# Fitting an antibody to NapD

The target is NapD, the periplasmic nitrate reductase chaperone from Zhouia amylolytica. The site is a largely hydrophobic face of beta strands, bordered by a helix and loops. Our binder is an antibody Fv.

Target: MPIISYLAHPYKGKKDNLVQEILRVKGCEVIPAQNEELLIVVTETSSKQEEEILKAKLDAIPSMKLLTMVSGFETPID

Starting design: VH: EVQLLESGPGLVKPSQTLSLTCTVSGGSMKGNPVFWSWIRQHPGKGLEWIGYIFNGVLTDYNPSLKSRVAMSVDTSKNQFSLTLSSVTAADTAVYYCARARFSRSRSAIWGQGTLVTVSS VL: DIQMTQSPSSLSASVGDRVTIACRASQSISKYLNWYQQKPGKAPKLLIYAASNLASGVPSRFSGSGSGTDFTLTISSVRPEDFATYFCQQSFLFASTFGQGTKVDIK

Backbone model:
Amino acid sequence: MPIISYLAHPYKGKKDNLVQEILRVKGCEVIPAQNEELLIVVTETSSKQEEEILKAKLDAIPSMKLLTMVSGFETPID
Amino acid sequence: EVQLLESGPGLVKPSQTLSLTCTVSGGSMKGNPVFWSWIRQHPGKGLEWIGYIFNGVLTDYNPSLKSRVAMSVDTSKNQFSLTLSSVTAADTAVYYCARARFSRSRSAIWGQGTLVTVSS
Amino acid sequence: DIQMTQSPSSLSASVGDRVTIACRASQSISKYLNWYQQKPGKAPKLLIYAASNLASGVPSRFSGSGSGTDFTLTISSVRPEDFATYFCQQSFLFASTFGQGTKVDIK
Repeated sequence: MPIISYLAHPYKGKKDNLVQEILRVKGCEVIPAQNEELLIVVTETSSKQEEEILKAKLDAIPSMKLLTMVSGFETPID
Repeated sequence: EVQLLESGPGLVKPSQTLSLTCTVSGGSMKGNPVFWSWIRQHPGKGLEWIGYIFNGVLTDYNPSLKSRVAMSVDTSKNQFSLTLSSVTAADTAVYYCARARFSRSRSAIWGQGTLVTVSS
Repeated sequence: DIQMTQSPSSLSASVGDRVTIACRASQSISKYLNWYQQKPGKAPKLLIYAASNLASGVPSRFSGSGSGTDFTLTISSVRPEDFATYFCQQSFLFASTFGQGTKVDIK
């Protein structure tokens, strides 16, 4: 059962819109960052195919500028 | 079982930097998704979230503390750390470290807490 | 910011009483609300997650309900070990806020 983490980057001024749109997508949890214009998105699906479909839905959201997969503690980003 | 333990000085003088370390035992810090957090509780008051590190890629702080706080992680030592600069008596509190996971899986693990007193 | 308001700030109860604590969010947080119990000198202990799910090892006399902005923690029949302070926490913005707490005292 794939669990994938992403950083979602909204277009300028569209952060709240993007949060609301992602909340409507089944299989997603969203956590807006307080200090950055980005969102933490976690997806849980039953297969790789379902994950690809879900990612495509997220990518199609108009307020979504960029959706970047997170691999964890392999590479620090500060 | 995963356990967390806070360590650091219990007494800090005003204007100095408070430094705390959380040591994780009984498991690895590597995981996805995972939130490594610091929370504090002032004497006789409620809990105040300080900040978190998400998967080592995003660090987010309580806006009221952002100018004075920094957090870091060292996965090779199974530790994550907090610094709070320019402390005053208002920073006296019990400091907790915590691990939280994806909300549906629910594994909120807290350390024992360590009292830090800021006194002149 | 999402503000969490608990009521009451304190209450007194006798063993066997039904206790109800309310938590209100300043905006919708769906079901992303946790309840914690804290006894003096101890770290908070998770009781309820996602509004209504009991954490492991929590007695069935504890229950949670609500979604959106209004949430309730209920202790169906208070026991001596339940005298503590209770906090709600919104887990929607993981990095934000706890309620101010509700102290439950024996009377």

All structures and binding effects here come from computer prediction, with no laboratory testing. Each step mutates the parent, meaning the best design so far. Numbering is sequential along each chain; antibody residues carry VH or VL, and unprefixed residues are NapD's.

## The strand face and its flanking loops

Problem: VH Tyr61 hydrogen-bonds to Asn35 through its backbone, VH Phe102 rests on Glu29 and Val42, and VL Phe94 on Ile31. Do VH Y61F, VH F102W and VL F94Y preserve, improve or reduce binding?

Solution: Preserved, by prediction, so the parent stays. The backbone bond needs no tyrosine hydroxyl and survives. VH Trp102 hydrogen-bonds to Glu29 while VL Tyr94 leaves Ile31, perhaps an even trade.

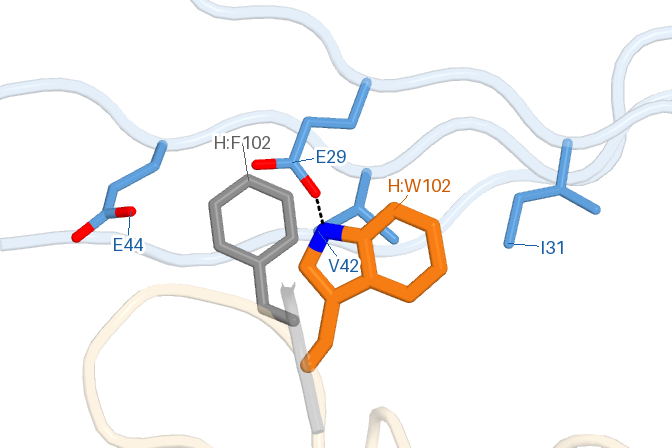
VH F102W near Glu29 and Val42, with the old side chain gray, the new one orange and target residues blue. These views use one predicted model apiece and draw its polar contacts as dashes; the text goes by what most predictions agree on, which may be fewer bonds.

Problem: VH Asn32 hydrogen-bonds to Ser5 and the Val70 backbone, VH Asn55 contacts Val70, and VL Phe92 contacts Leu23. Are VH N32Q, VH N55H and VL F92Y together enhancing, neutral or detrimental?

Solution: Detrimental, the model says. The complex cannot be placed reliably. All three side chains grow, so crowding is possible, but untested.

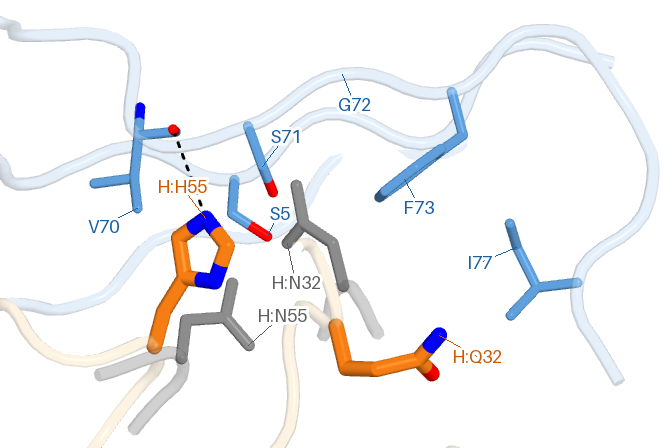
VH N55H and N32Q near Ser5, Val70 and Phe73.

Problem: VH Gly56 grazes Phe73. VH Asp60 lies along Ala33 to Asn35, hydrogen-bonding to the Gln34 and Asn35 backbone. Is VH G56Y with D60S favourable or unfavourable?

Solution: Strongly unfavourable in prediction, again without a trustworthy pose. Serine may be too short to hold the loop, though the bulky tyrosine could also be responsible.

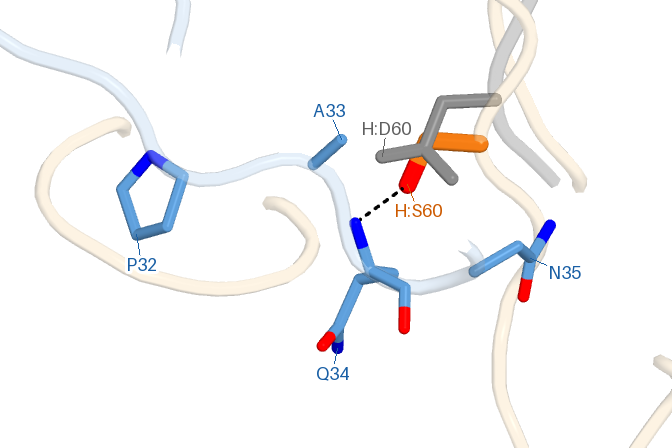
VH D60S beside Ala33, Gln34 and Asn35.

Problem: VH Met29 brushes Phe73, and VH Val34 has no lasting contact. Is the VH M29K, V34I variant going to bind worse?

Solution: Yes, it is predicted to. The lysine skims Phe73 and Glu74, and the isoleucine meets Glu74. These contacts leave the loss unexplained.

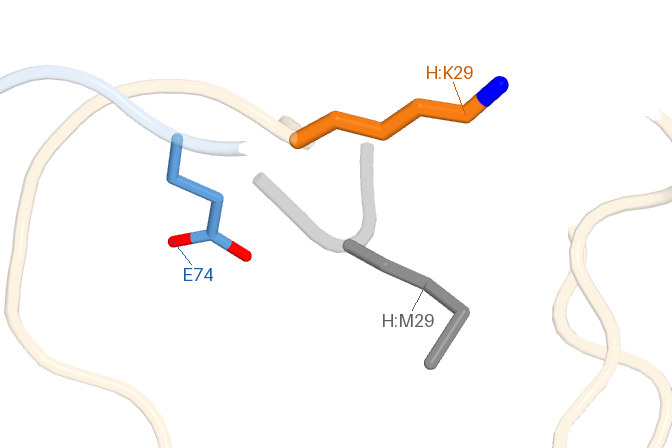
VH M29K near Glu74, with the old binder overlaid on the new pose.

Problem: VH Phe35 covers Ile31 and Ile40, and VH Gly56 grazes Phe73. What are VH F35L and G56N likely to do?

Solution: Likely nothing, and the parent stays. The leucine only brushes Ile31 and the asparagine finds no partner, but VH Phe102 reaches Ile40, possibly compensating.

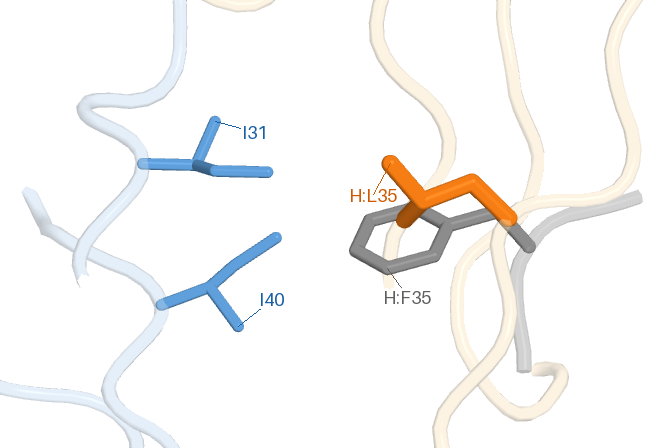
VH F35L beside Ile31 and Ile40.

Problem: VH Leu58 spans Glu36, Leu38 and Ile40, while VH Gly56 is near Phe73. Does VH L58V with G56Y preserve, improve or reduce binding?

Solution: Predicted binding is reduced. Valine keeps only Ile40, and the tyrosine makes no stable contact. The shorter side chain probably leaves part of the patch uncovered.

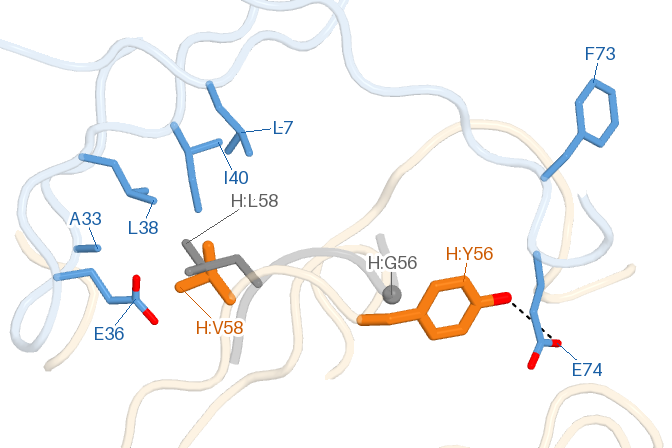
VH L58V and G56Y near Leu38, Ile40 and Phe73.

## CDR-H3 and the surrounding contacts

Problem: VH Arg101 has no steady partner, and VH Phe102 rests on Glu29 and Val42. How would you classify VH R101N with F102I?

Solution: Enhancing, by prediction, and both enter the parent. VH Ile102 sits on Ile31 and Val42, an all-aliphatic match that plausibly suits it better than a ring against a carboxylate. VH Asn32 gains a hydrogen bond to the Ile3 backbone. VH Asn101 stays uninvolved, though an indirect contribution is possible.

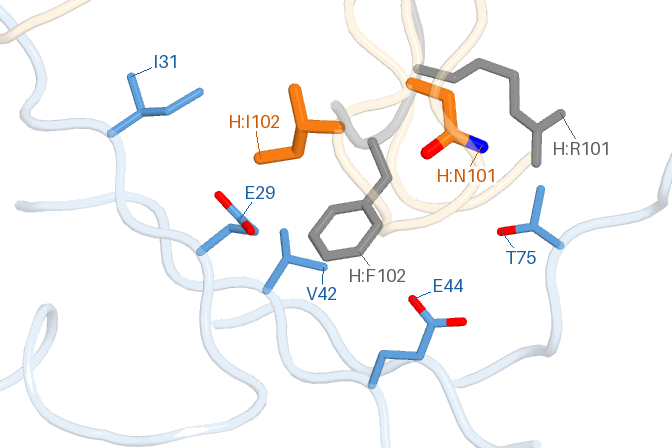
VH F102I and R101N near Glu29, Ile31 and Val42.

Problem: VH Lys30 makes no regular contact, VH Phe35 covers Ile31 and Ile40, and VH Ser103 just reaches Ile3 and Glu44. Are VH K30S, F35L and S103R favourable or unfavourable?

Solution: Favourable in the model, and all three carry forward. VH Arg103 lays its long side chain on Ile3 and forms a salt bridge with Glu44. That looks the likeliest gain, since the serine has no partner and the leucine's contacts are faint. VH Arg106 swaps a Glu29 salt bridge for contact with Ile31.

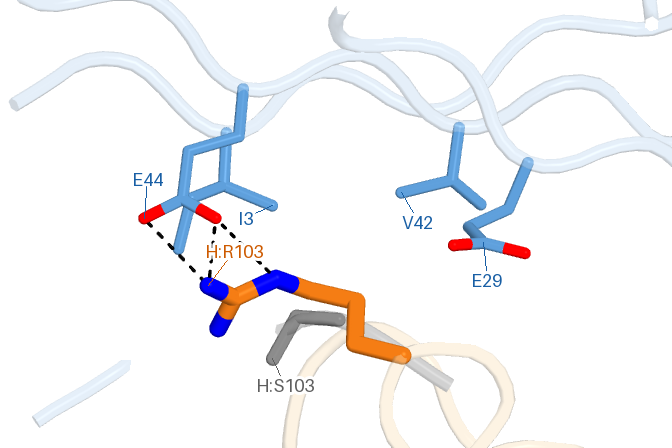
VH S103R beside Ile3 and Glu44.

Problem: VH Gly31 skims Phe73, and VH Leu58 sits on Leu38 and Ile40. Will the VH G31R, L58F variant bind worse?

Solution: Yes, worse is the prediction. The arginine's backbone hydrogen-bonds to Ser71, while the phenylalanine meets Ala33, Glu36 and Leu38 but loses Ile40. With the valine result, this suggests leucine fits by bridging Leu38 and Ile40.

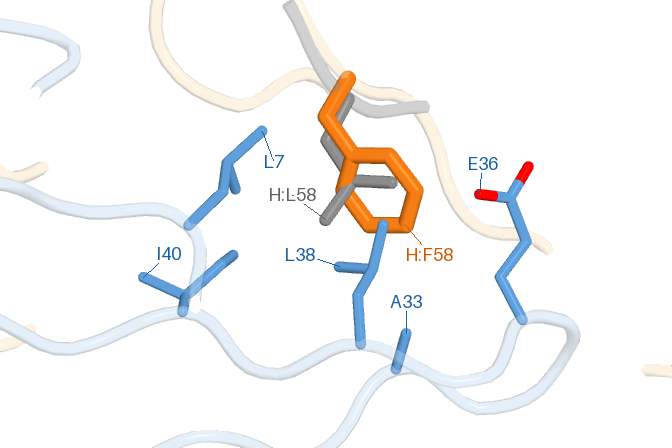
VH L58F near Ala33, Leu38 and Ile40.

Problem: VH Arg103 engages Ile3 and Glu44, VH Arg106 touches Ile31, and VL Leu93 covers Val19 and Pro32. What are VH R103S, VH R106F and VL L93P likely to do?

Solution: Likely diminish binding. The salt bridge goes, the phenylalanine finds nothing to hold, and the proline touches Leu23 instead. This fits a useful role for VH Arg103 without isolating it.

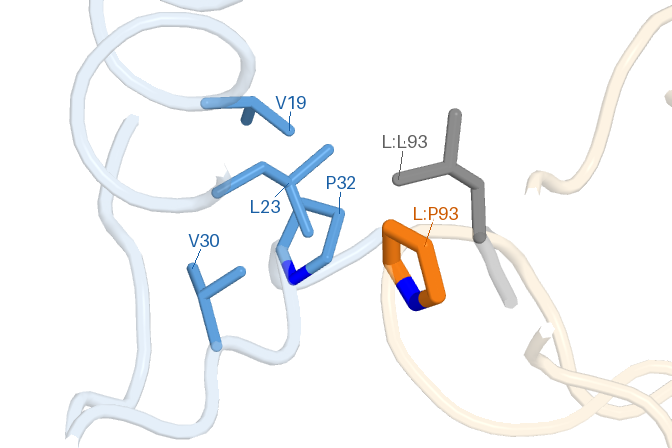
VL L93P near Val19, Leu23 and Pro32.

## Polar groups and aromatic rings across the site

Problem: VH Ser28 has no steady contact, and VL Tyr32 hydrogen-bonds to Glu29. Following VH S28N and VL Y32F, is binding preserved, improved or reduced?

Solution: Sharply reduced, by prediction. Neither new residue holds the target. Phenylalanine lacks the hydroxyl that served Glu29, making that lost bond the main suspect.

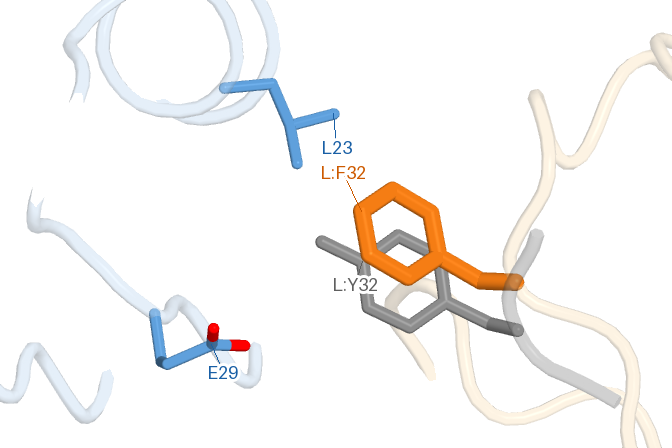
VL Y32F near Leu23 and Glu29.

Problem: VH Asp60 bonds to the Gln34 and Asn35 backbone, and the VH Tyr61 backbone bonds to Asn35. Is VH D60L with Y61E enhancing, neutral or detrimental?

Solution: Severely detrimental in the model. Those bonds vanish, the pose shifts, and CDR-H2 loses contacts with Leu38, Ile40 and Val70. Leucine's side chain cannot accept hydrogen bonds, which may unmoor this edge of the interface.

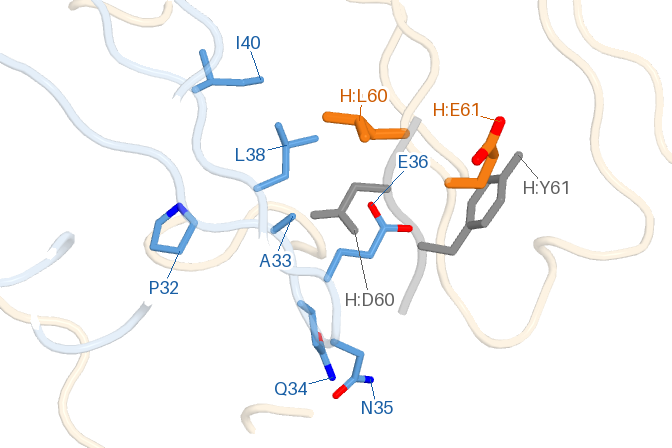
VH D60L and Y61E beside Gln34, Asn35 and Ile40.

Problem: VH Phe54 lies on Leu7 and Ile40, VH Ile102 on Ile31 and Val42, and VL Phe94 grazes Pro32 and Gln34. Are VH F54W, VH I102Y and VL F94S favourable or unfavourable?

Solution: Very unfavourable, as computed. The tryptophan adds Ser5 and Val70, the tyrosine hydrogen-bonds to Glu44 but leaves Ile31, and the serine makes a backbone bond with Pro32. However, VH Tyr52 loses Ile40 and VH Asp60 loses its Gln34 bond, so the larger rings may displace their neighbours.

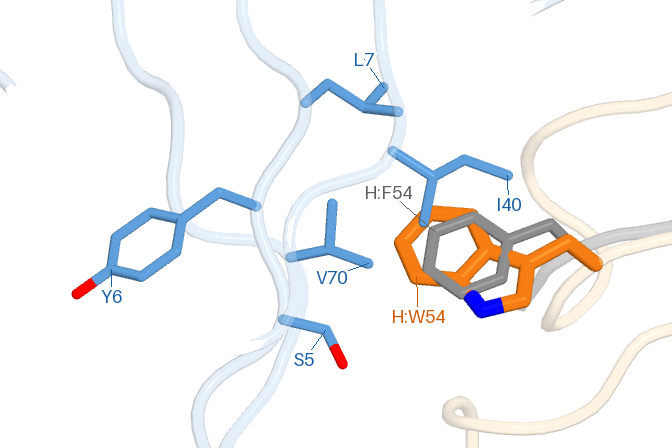
VH F54W near Ser5, Leu7, Ile40 and Val70.

## CDR-H1, CDR-L3 and their neighbours

Problem: VH Ser30, VH Asn32 and VH Trp36 have no consistent target contacts in this parent. Is the VH S30L, N32L, W36F variant going to bind worse?

Solution: Yes, far worse by prediction. VH Leu32 reaches Phe73, but CDR-H2 loses contacts with Leu7, Ala33 and Val70. The tryptophan may support the antibody's own loops, although the contacts cannot establish that.

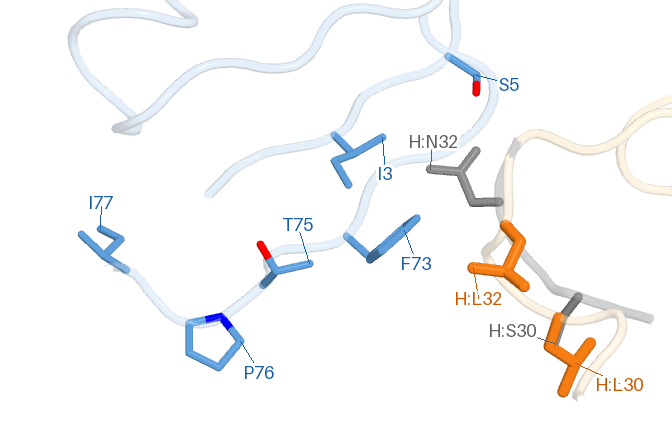
VH N32L and S30L near Ser5 and Phe73.

Problem: VH Gly31 skims Phe73, while VL Ala95 touches Gln34 and bonds to it through its backbone. What are VH G31S and VL A95G likely to do?

Solution: Likely enhance binding, and both join the parent. The serine has no stable partner and the glycine only brushes Gln34, so contacts do not explain the gain. Changed loop flexibility is one guess.

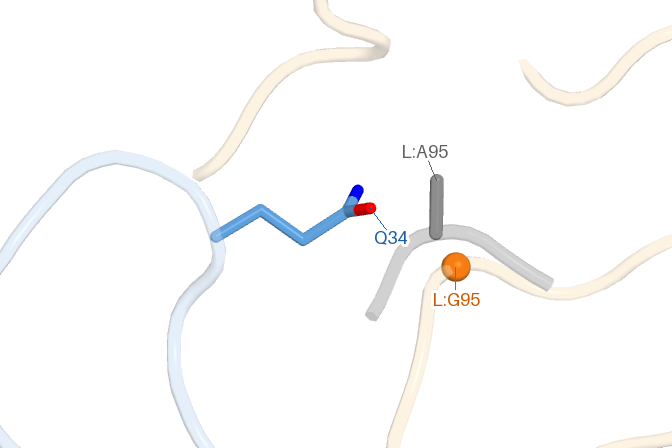
VL A95G beside Gln34.

Problem: VH Pro33 sits on Ile3 and Val42, while VH Ala100 and VH Ser105 lack steady partners. Do VH P33T, A100T and S105R preserve, improve or reduce binding?

Solution: The model has it greatly reduced. VH Arg105 gains a Glu29 salt bridge and a bond to the Val30 backbone, and VH Thr100 stays uninvolved. VH Thr33 loses Ile3, and VL Leu93 loses Leu23. Giving up proline's rigidity may outweigh the new bonds.

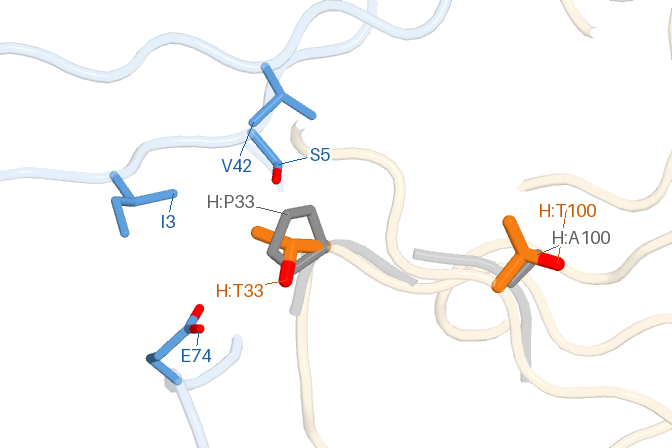
VH P33T and A100T near Ile3 and Val42.

Problem: VH Asp60 bonds to the Gln34 and Asn35 backbone, and VL Phe92 covers Leu23. How would you classify VH D60S with VL F92G?

Solution: Strongly detrimental, by prediction. Serine keeps the Gln34 bond but loses Asn35, glycine gives up Leu23, and VL Leu93 leaves Val19. The hold on both loop and helix probably suffers.

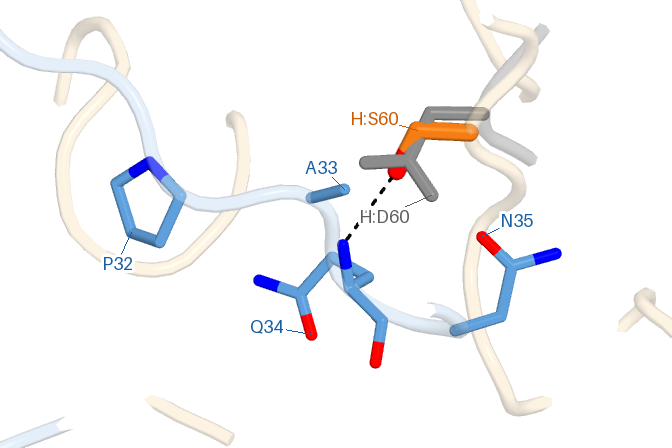
VH D60S next to Ala33, Gln34 and Asn35.

## What NapD wants from a binder

The best design carries VH K30S, G31S, F35L, R101N, F102I and S103R, plus VL A95G. Its interface is modelled confidently, and its predicted binding is far better than the start's.

Final design: VH: EVQLLESGPGLVKPSQTLSLTCTVSGGSMSSNPVLWSWIRQHPGKGLEWIGYIFNGVLTDYNPSLKSRVAMSVDTSKNQFSLTLSSVTAADTAVYYCARANIRRSRSAIWGQGTLVTVSS VL: DIQMTQSPSSLSASVGDRVTIACRASQSISKYLNWYQQKPGKAPKLLIYAASNLASGVPSRFSGSGSGTDFTLTISSVRPEDFATYFCQQSFLFGSTFGQGTKVDIK

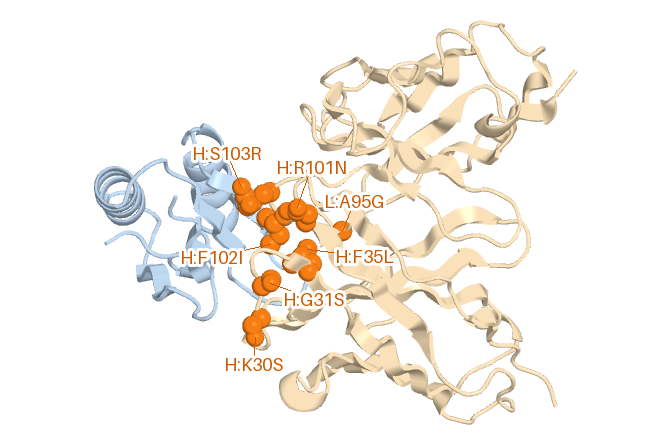
The final complex, with NapD pale blue, the antibody pale orange and changed side chains as orange spheres.

The predictions favor closely fitted hydrophobic side chains on the strands: VH Pro33 on Ile3 and Val42, VH Phe54 on Leu7 and Ile40, VH Leu58 across Leu38 and Ile40, and VH Ile102 on Ile31 and Val42. VL Phe92 and VL Leu93 cover the helix at Leu23 and Val19.

At the edges they favor specific polar partners: the VH Asp60 carboxylate for the Gln34 and Asn35 backbone, the VL Tyr32 hydroxyl for Glu29, and the positive VH Arg103 for Glu44.

Since mutations came in groups, individual roles remain inferences. The predictions argue against removing those polar groups, resizing VH Leu58, or adding several larger rings at once, and a new contact can accompany a worse design.